Side-chain edits to a nanobody against protein subunit release factor A

The target was protein subunit release factor A from Chryseobacterium.

Target sequence, possibly a single domain: MENKEELTNRLKNLLKRKEEFSILLENFNFQTKKEADQYIKNNQSKFDELKKITEEIREVKFLLMTPQEKNQYLEEQKKLKEKYSGN

Starting nanobody, numbered sequentially rather than by an antibody convention: QVQLVETGGGLVQAGGSLRLSCAASGNLDDFDLTGWFRQAPGKQRELVAAIIFGDVILYADSVKGRFTISRDNTKGSVYLQMNSLKPEDTAVYYCAAFYFYPSEDDNHYWGRGTQVTVSS

Folding the sequences together gives this model.
Amino acid sequence: MENKEELTNRLKNLLKRKEEFSILLENFNFQTKKEADQYIKNNQSKFDELKKITEEIREVKFLLMTPQEKNQYLEEQKKLKEKYSGN
Amino acid sequence: QVQLVETGGGLVQAGGSLRLSCAASGNLDDFDLTGWFRQAPGKQRELVAAIIFGDVILYADSVKGRFTISRDNTKGSVYLQMNSLKPEDTAVYYCAAFYFYPSEDDNHYWGRGTQVTVSS
């Protein structure tokens, strides 16, 4: 299990990697819905990698939370699920 | 299905600020991307700022340091604070929510847009 210093360094590196995807935003240009869909498909591997980085950032941020912060986060997630759980 | 409504556009002098708001009828955390696009006359619609996969924020290079995206989960609202505005920022700004893994034609949701005009 990573200690606080290791988690902080991992988060710093993940955030730096995330910034490398700003070009993905710069190139997200289109006239039509089909063009937008095609852009996503053409760059699916980059979107998949960004999703993975985002999930790791979320995990590390949670692990860096205090017990009080974790409890608050979990309660907020529960309330959001209840608010929008319409089945 | 989610409905998105933008407010806050207007006319402002270069160097000025505007704050755009987007009200959502549903939970934006379910979308892969929630954010702001813009389109100037004769140009393609381009992504400006986004909250990706629920909590990771990215900006187009042209707006970094000037624009800030934020979200209020209790109100279901997304905001774009635009500072140090330039004439090049003149466009219709659209709030949008996307799924990246579409199975049907319902993978994008858009507001009607709000006009931002920056005079020199």

All structures and effects on binding described here were computed, not measured, and may be mistaken.

The first step put threonine in place of Ile52 in the nanobody's CDR2 and glutamine in place of Phe98 in CDR3. The calculation strongly disfavored the pair, and no reliable pose emerged. Ile52 had rested against the target's Leu50, and Phe98 against its Phe28 and Ile40. Polar groups probably suited these greasy surfaces poorly, although either edit could have been responsible. The starting design remained the reference.

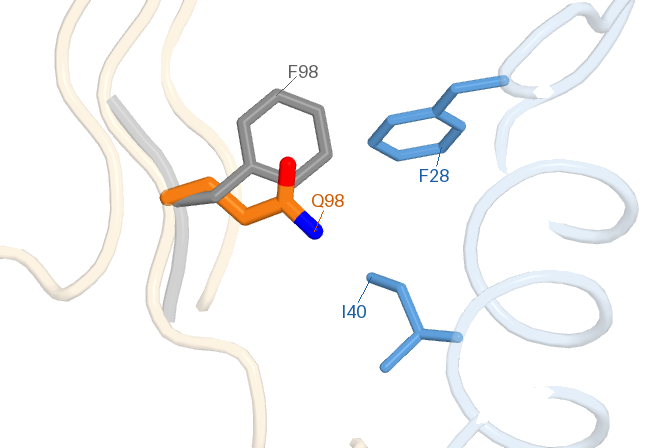
Glutamine in place of Phe98, laid onto the earlier pose near target Phe28 and Ile40, with the old side chain gray, the new one orange and target residues blue. Dashes in these pictures mark polar contacts in a single prediction; the discussion ignores those that don't recur across predictions.

With leucine in place of Phe100 and phenylalanine in place of Asn107, both in CDR3, the modelled interface was about level with the reference, and neither edit was kept. Leu100 preserved the ring's contacts with target Ile40 and Phe47 and also reached Phe28. Phe107 gave up the asparagine's hydrogen bonds to target Lys33 and Asp37 and found no lasting partner. Either both changes mattered little or they offset each other.

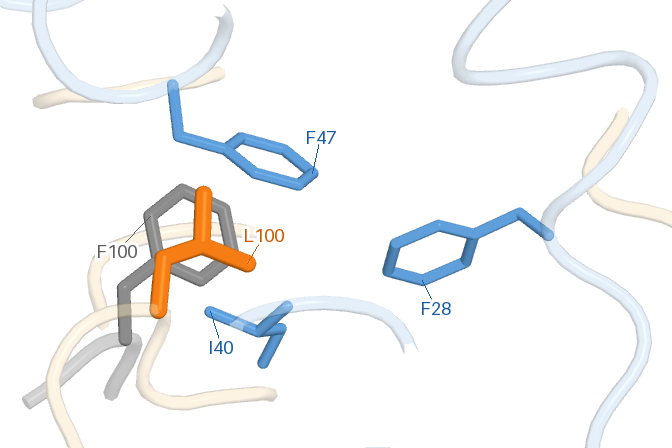
Leucine in place of Phe100, with target Phe28, Ile40 and Phe47.

Valine in place of Ile52, together with glutamine in place of His108 in CDR3, was favored by the calculation, and this design became the reference. Position 52 stayed hydrophobic but exchanged target Leu50 for Leu25. Gln108 retained the histidine's contact with target Lys33 and its hydrogen bond to Asp37, and added a bond to the Lys33 backbone. A flexible amide may fit this polar site better than a ring, though the valine could share the credit.

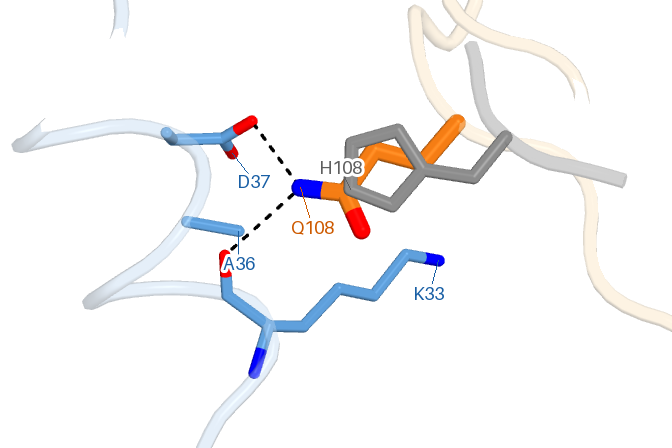
Glutamine in place of His108, with target Lys33, Ala36 and Asp37.

The next step introduced serine in place of Asn27 in CDR1 and tyrosine in place of Phe53 in CDR2. The calculation was essentially indifferent, and the reference stood. Serine lay against target Tyr84 as asparagine had. Tyr53 still covered target Leu50, Lys51 and Thr54, but traded packing against Phe47 for a hydrogen bond to that residue's backbone, apparently an even exchange.

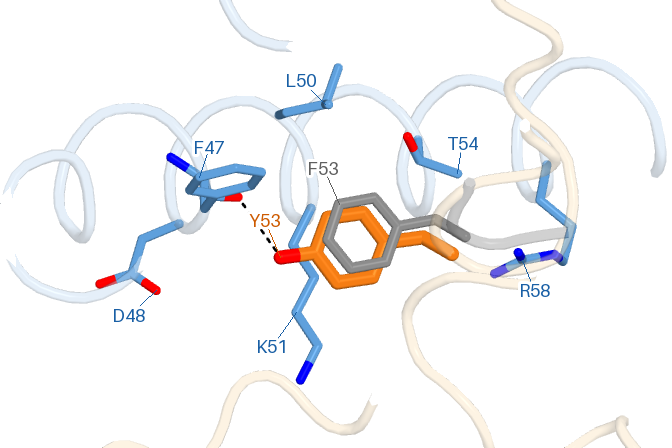
Tyrosine in place of Phe53, with target Phe47, Asp48, Leu50, Lys51, Thr54 and Arg58.

Serine in place of Asn107 and asparagine in place of Gln108 made the modelled interface deteriorate sharply, and were dropped. Both shorter side chains lost their hydrogen bonds to target Asp37, and Asn108 also lost the bond to the Lys33 backbone. Since position 107 had earlier shed its bonds without a net penalty, the likelier cause was the reduced reach at 108, or the loss of both Asp37 partners at once.

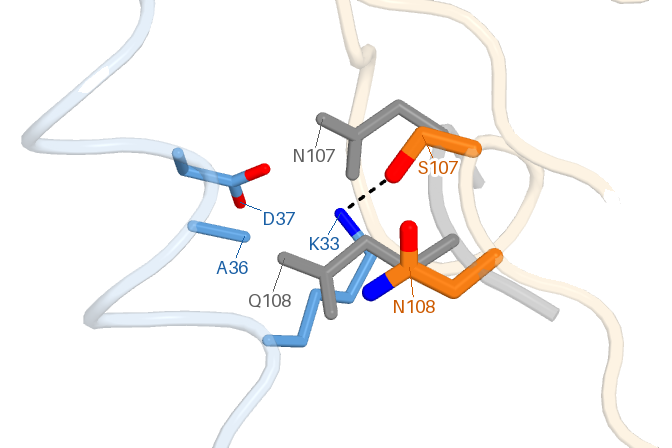
Asparagine in place of Gln108 and serine in place of Asn107, with target Lys33, Ala36 and Asp37.

Aspartate in place of Asn27 and proline in place of Val56 in CDR2 left the prediction much as it was, so the reference was unchanged. Asp27 stayed against target Tyr84, while the compact, nonpolar proline touched target Thr54 as well as Lys18. The salt bridge from the nanobody's Asp55 to target Arg58 disappeared, with no evident net cost.

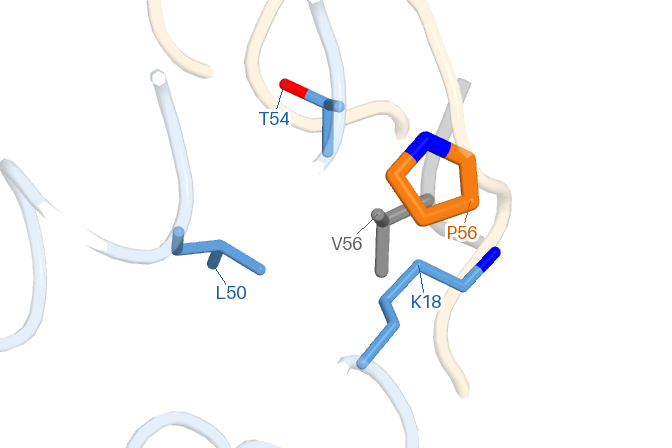
Proline in place of Val56, with target Lys18, Leu50 and Thr54.

Tryptophan in place of Phe100, combined with leucine in place of Asn107, was heavily disfavored and was discarded. The variant could not be placed on the target with confidence. Phe100 had fitted against target Ile40 and Phe47, and Asn107 had bonded to Asp37. Because a hydrophobic residue at 107 had been tolerated alongside Leu100, crowding by the larger indole seemed the more plausible explanation.

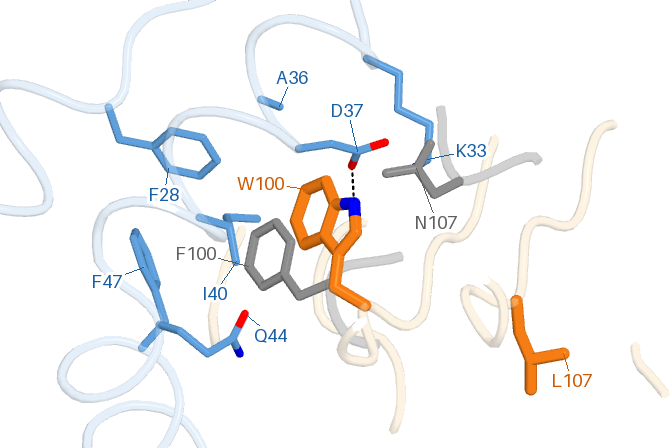
Tryptophan in place of Phe100 and leucine in place of Asn107, with target residues including Lys33, Asp37, Ile40 and Phe47.

In CDR2, glutamate went in place of Gly54 and isoleucine in place of Asp55. The modelled interface deteriorated, and the reference was retained. Glycine had only grazed target Arg58; Glu54 took over the salt bridge that Asp55 had made to it, while Ile55 lay against target Thr54 and Ile57. These reasonable contacts did not explain the result. Losing glycine's backbone freedom, or adding a β-branched neighbor, may have strained the loop.

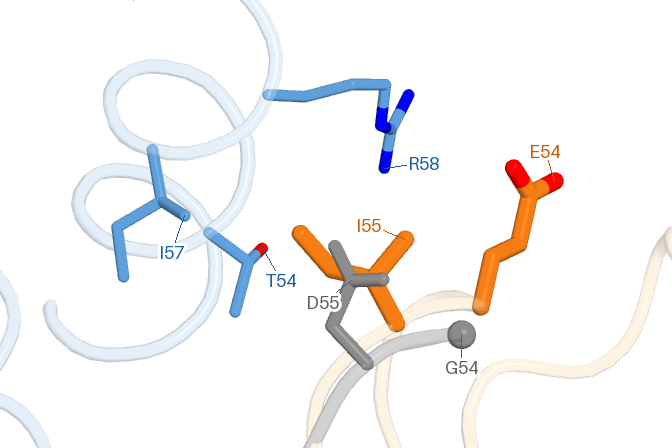
Isoleucine in place of Asp55 and glutamate in place of Gly54, with target Thr54, Ile57 and Arg58.

Leucine in place of Asp29 in CDR1 and leucine in place of Asp55 improved the modelled interface greatly, and both were carried into a new reference. Asp29 had hardly reached target Leu80, whereas Leu29 settled against it. Leu55 gave up the salt bridge but still lay along target Thr54 and Arg58, and now met Ile57. Each edit replaced a carboxylate, which is costly to strip of water, with hydrocarbon beside a hydrophobic target residue. That probably explained the gain, though the two contributions were not separated.

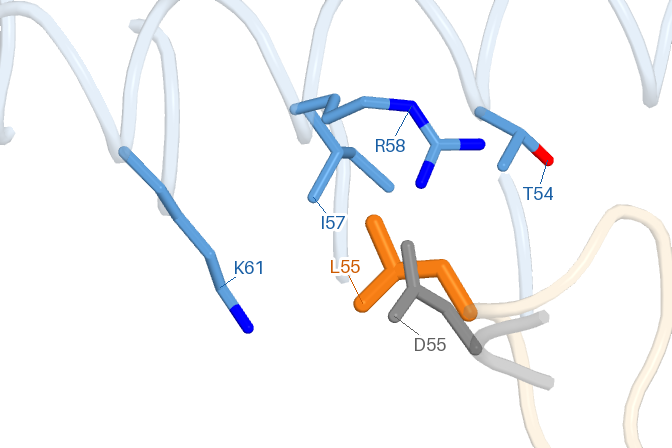
Leucine in place of Asp55, with target Thr54, Ile57, Arg58 and Lys61.

The following step, also in CDR2, put leucine in place of Val56 and phenylalanine in place of Leu58. The calculation favored it, and it became the reference. Leu56 added target Leu50 to the valine's contacts with Lys18 and Thr54. Phe58 kept target Phe21, Ser22 and Leu25 and extended to Lys18 and Leu50. Together the larger side chains appeared to fill the largely hydrophobic surface between these helices more completely. Elsewhere, the nanobody's Leu33 came against target Phe28.

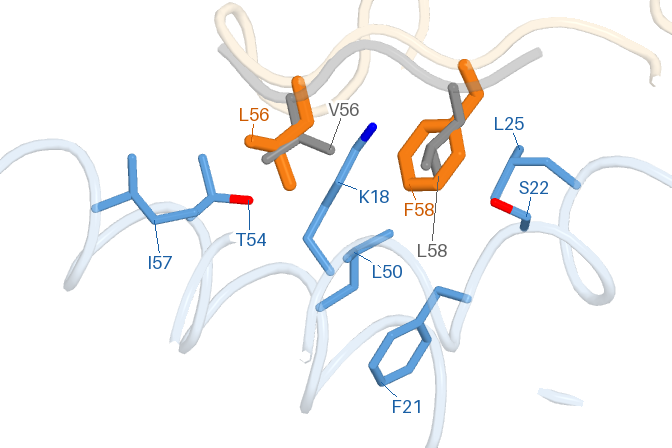
Phenylalanine in place of Leu58 and leucine in place of Val56, with target residues including Lys18, Phe21, Leu25, Leu50 and Thr54.

When tyrosine was tried in place of Asn27 and phenylalanine in place of Leu56, the modelled interface deteriorated, and neither was adopted. Tyr27 simply maintained the contact with target Tyr84. Phe56 reached target Leu25 but left Thr54, and target Lys18 lost both its hydrogen bond to the backbone of the nanobody's Ile57 and its contact with Phe58. The extra ring may have displaced its neighbors.

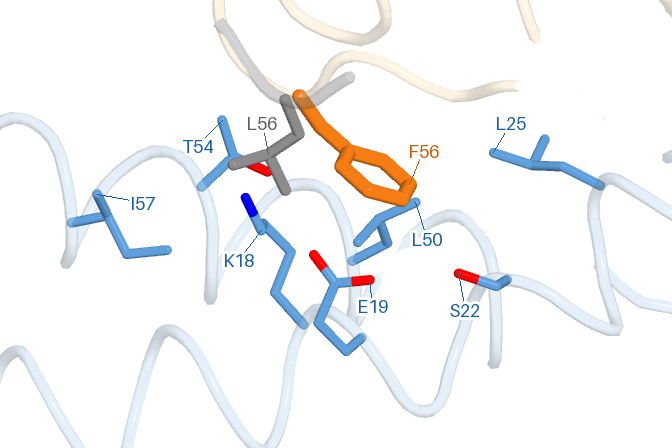
Phenylalanine in place of Leu56, with target residues including Lys18, Leu25, Leu50 and Thr54.

Leucine in place of Phe98 and valine in place of Phe100 were neither favored nor disfavored as a pair, and the reference held. Leu98 kept target Phe28 but withdrew from Ala36 and Ile40. Val100 kept target Phe47, lost Ile40, and made a backbone hydrogen bond to Gln44. The nanobody's Tyr101 no longer bonded to target Asp48. This patch seemed to accept smaller side chains that remained hydrophobic.

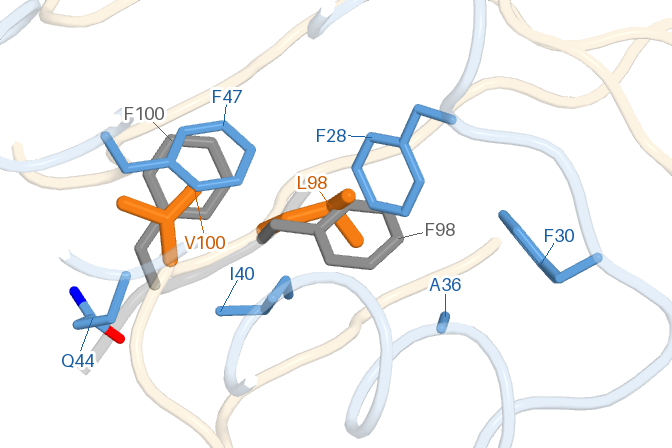
Valine in place of Phe100 and leucine in place of Phe98, with target residues including Phe28, Ile40, Gln44 and Phe47.

The calculation disfavored serine in place of Phe53 with tryptophan in place of Phe98, and the pair was set aside. Ser53 preserved the backbone hydrogen bond to target Arg58 and the contact with Thr54, but left Leu50 and Lys51. Trp98 added target Phe30 to the old ring's partners, while the nanobody's Leu33 and Leu47 lost hold of target Phe28. Lost packing at 53, crowding at 98, or both could have outweighed a new salt bridge from the nanobody's Asp32 to target Lys51.

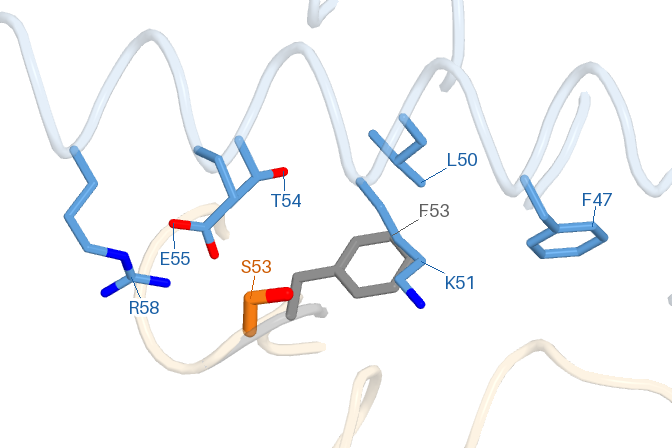
Serine in place of Phe53, with target residues including Leu50, Lys51, Thr54 and Arg58.

Next came glutamine in place of Leu56 and tyrosine in place of Gln108. The modelled interface deteriorated, leaving the reference in place. Gln56 formed a hydrogen bond to target Thr54 but lost the leucine's contact with Leu50. Tyr108 still leaned on target Lys33, without the bonds to its backbone or to Asp37. Each site had arguably received the chemistry better suited to the other.

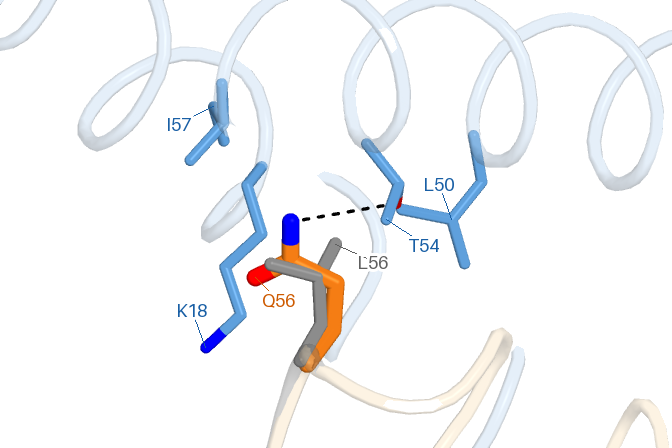
Glutamine in place of Leu56, with target Lys18, Leu50, Thr54 and Ile57.

Asparagine in place of Leu29 and glycine in place of Leu56 were strongly disfavored and went no further. Asn29 only brushed target Leu80. Gly56 abandoned target Lys18 and Leu50 and scarcely reached Thr54, and the nanobody's Ile57 lost its backbone bond to Lys18. Removing hydrophobic packing at two separate sites probably accounted for the size of the decline.

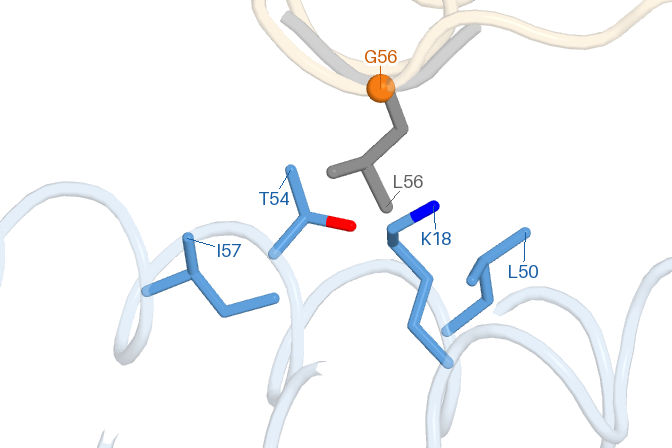
Glycine in place of Leu56, with target Lys18, Leu50, Thr54 and Ile57.

With glutamate in place of Leu55 and phenylalanine in place of Tyr101 in CDR3, the modelled interface deteriorated, and the edits were not retained. Glu55 exchanged contact with target Arg58 for a salt bridge to Lys61, but returned a charge to the vicinity of Ile57. Phe101 spread to target Phe47 and Lys51, yet lacked the hydroxyl to bond with Asp48. The nanobody's Phe58 also slipped from target Lys18 and Phe21. The new contacts apparently did not repay these losses.

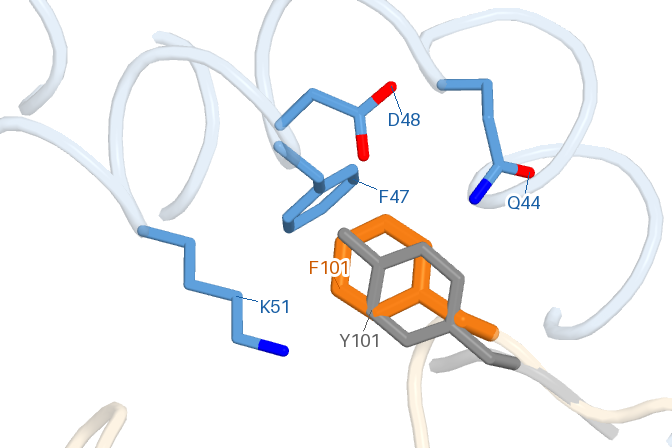
Phenylalanine in place of Tyr101, with target Gln44, Phe47, Asp48 and Lys51.

Tyrosine in place of Leu56 and alanine in place of Tyr101 were disfavored, so the reference stayed. Ala101 was too short to maintain contact with target Gln44 or Asp48. Tyr56 behaved like the earlier phenylalanine, shifting from target Thr54 to Leu25 as the nanobody's Ile57 and Phe58 parted from target Lys18. Either change could have contributed.

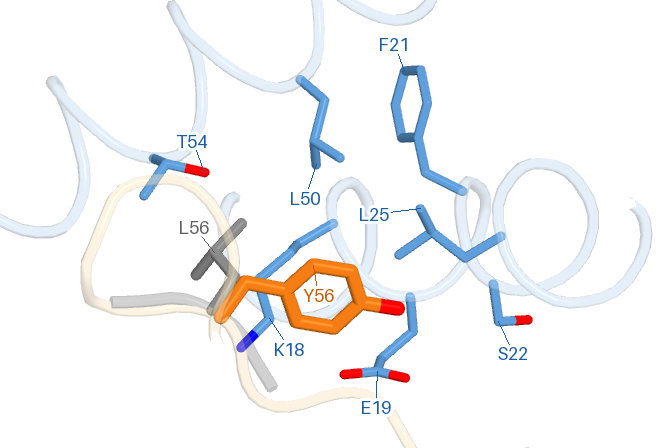
Tyrosine in place of Leu56, with target residues including Lys18, Leu25, Leu50 and Thr54.

Serine in place of Phe53 was then paired with tyrosine in place of Leu56. The calculation disfavored this combination, and it was not kept. Ser53 again withdrew from target Leu50 and Lys51, and the salt bridge from the nanobody's Asp32 to Lys51 reappeared. With Tyr56, the same neighboring contacts to target Lys18 were lost. This recurrence with different partner edits suggested that an aromatic ring at 56 disturbed the loop's fit.

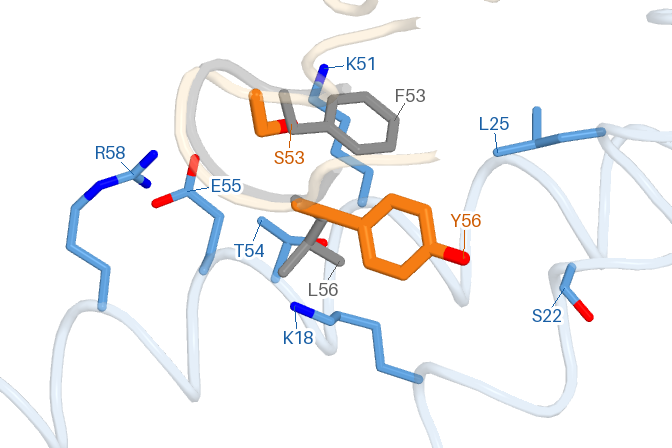
Tyrosine in place of Leu56 and serine in place of Phe53, with target residues including Lys18, Leu25, Lys51, Thr54 and Arg58.

The best design overall carried Leu29, Val52, Leu55, Leu56, Phe58 and Gln108. The calculation favored it over the start by a wide margin, and its interface was predicted with confidence.

Final nanobody: QVQLVETGGGLVQAGGSLRLSCAASGNLLDFDLTGWFRQAPGKQRELVAAIVFGLLIFYADSVKGRFTISRDNTKGSVYLQMNSLKPEDTAVYYCAAFYFYPSEDDNQYWGRGTQVTVSS

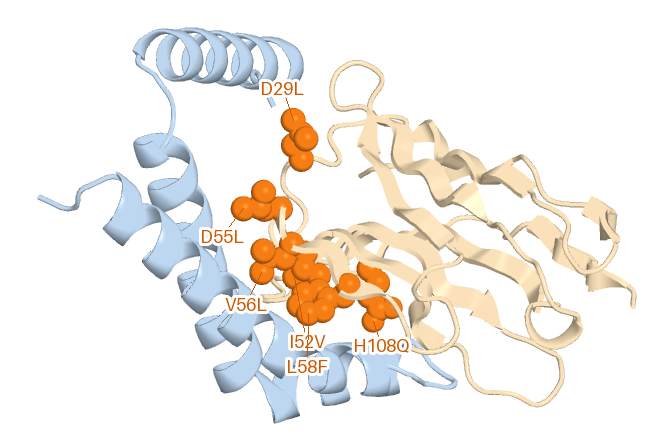
The whole final complex, with the target pale blue, the nanobody pale orange and the side chains that differ from the start as orange spheres.

Although edits were always tested in pairs, the predictions chiefly favored well-sized hydrophobic side chains. In CDR2, that meant an aromatic ring at 53 over target Leu50 and Lys51, leucine at 55 beside Ile57, leucine at 56 between Lys18, Leu50 and Thr54, and phenylalanine at 58 against Phe21 and Leu25. CDR1 was best with leucine at 29 against target Leu80, whereas position 27 accepted several small polar residues. In CDR3, positions 98 and 100 suited phenylalanine or a smaller hydrophobe facing target Phe28, Ile40 and Phe47. The unedited framework residues Phe37, Arg45 and Trp110 gathered around target Phe30.

The clearest polar preference in the predictions was glutamine at 108, long enough to bond with target Asp37 and the Lys33 backbone; tyrosine at 101 was also best left facing Asp48. The calculation argued against tryptophan at 98 or 100, aromatic, polar or absent side chains at 56, serine at 53, and trading hydrophobic packing for a salt bridge.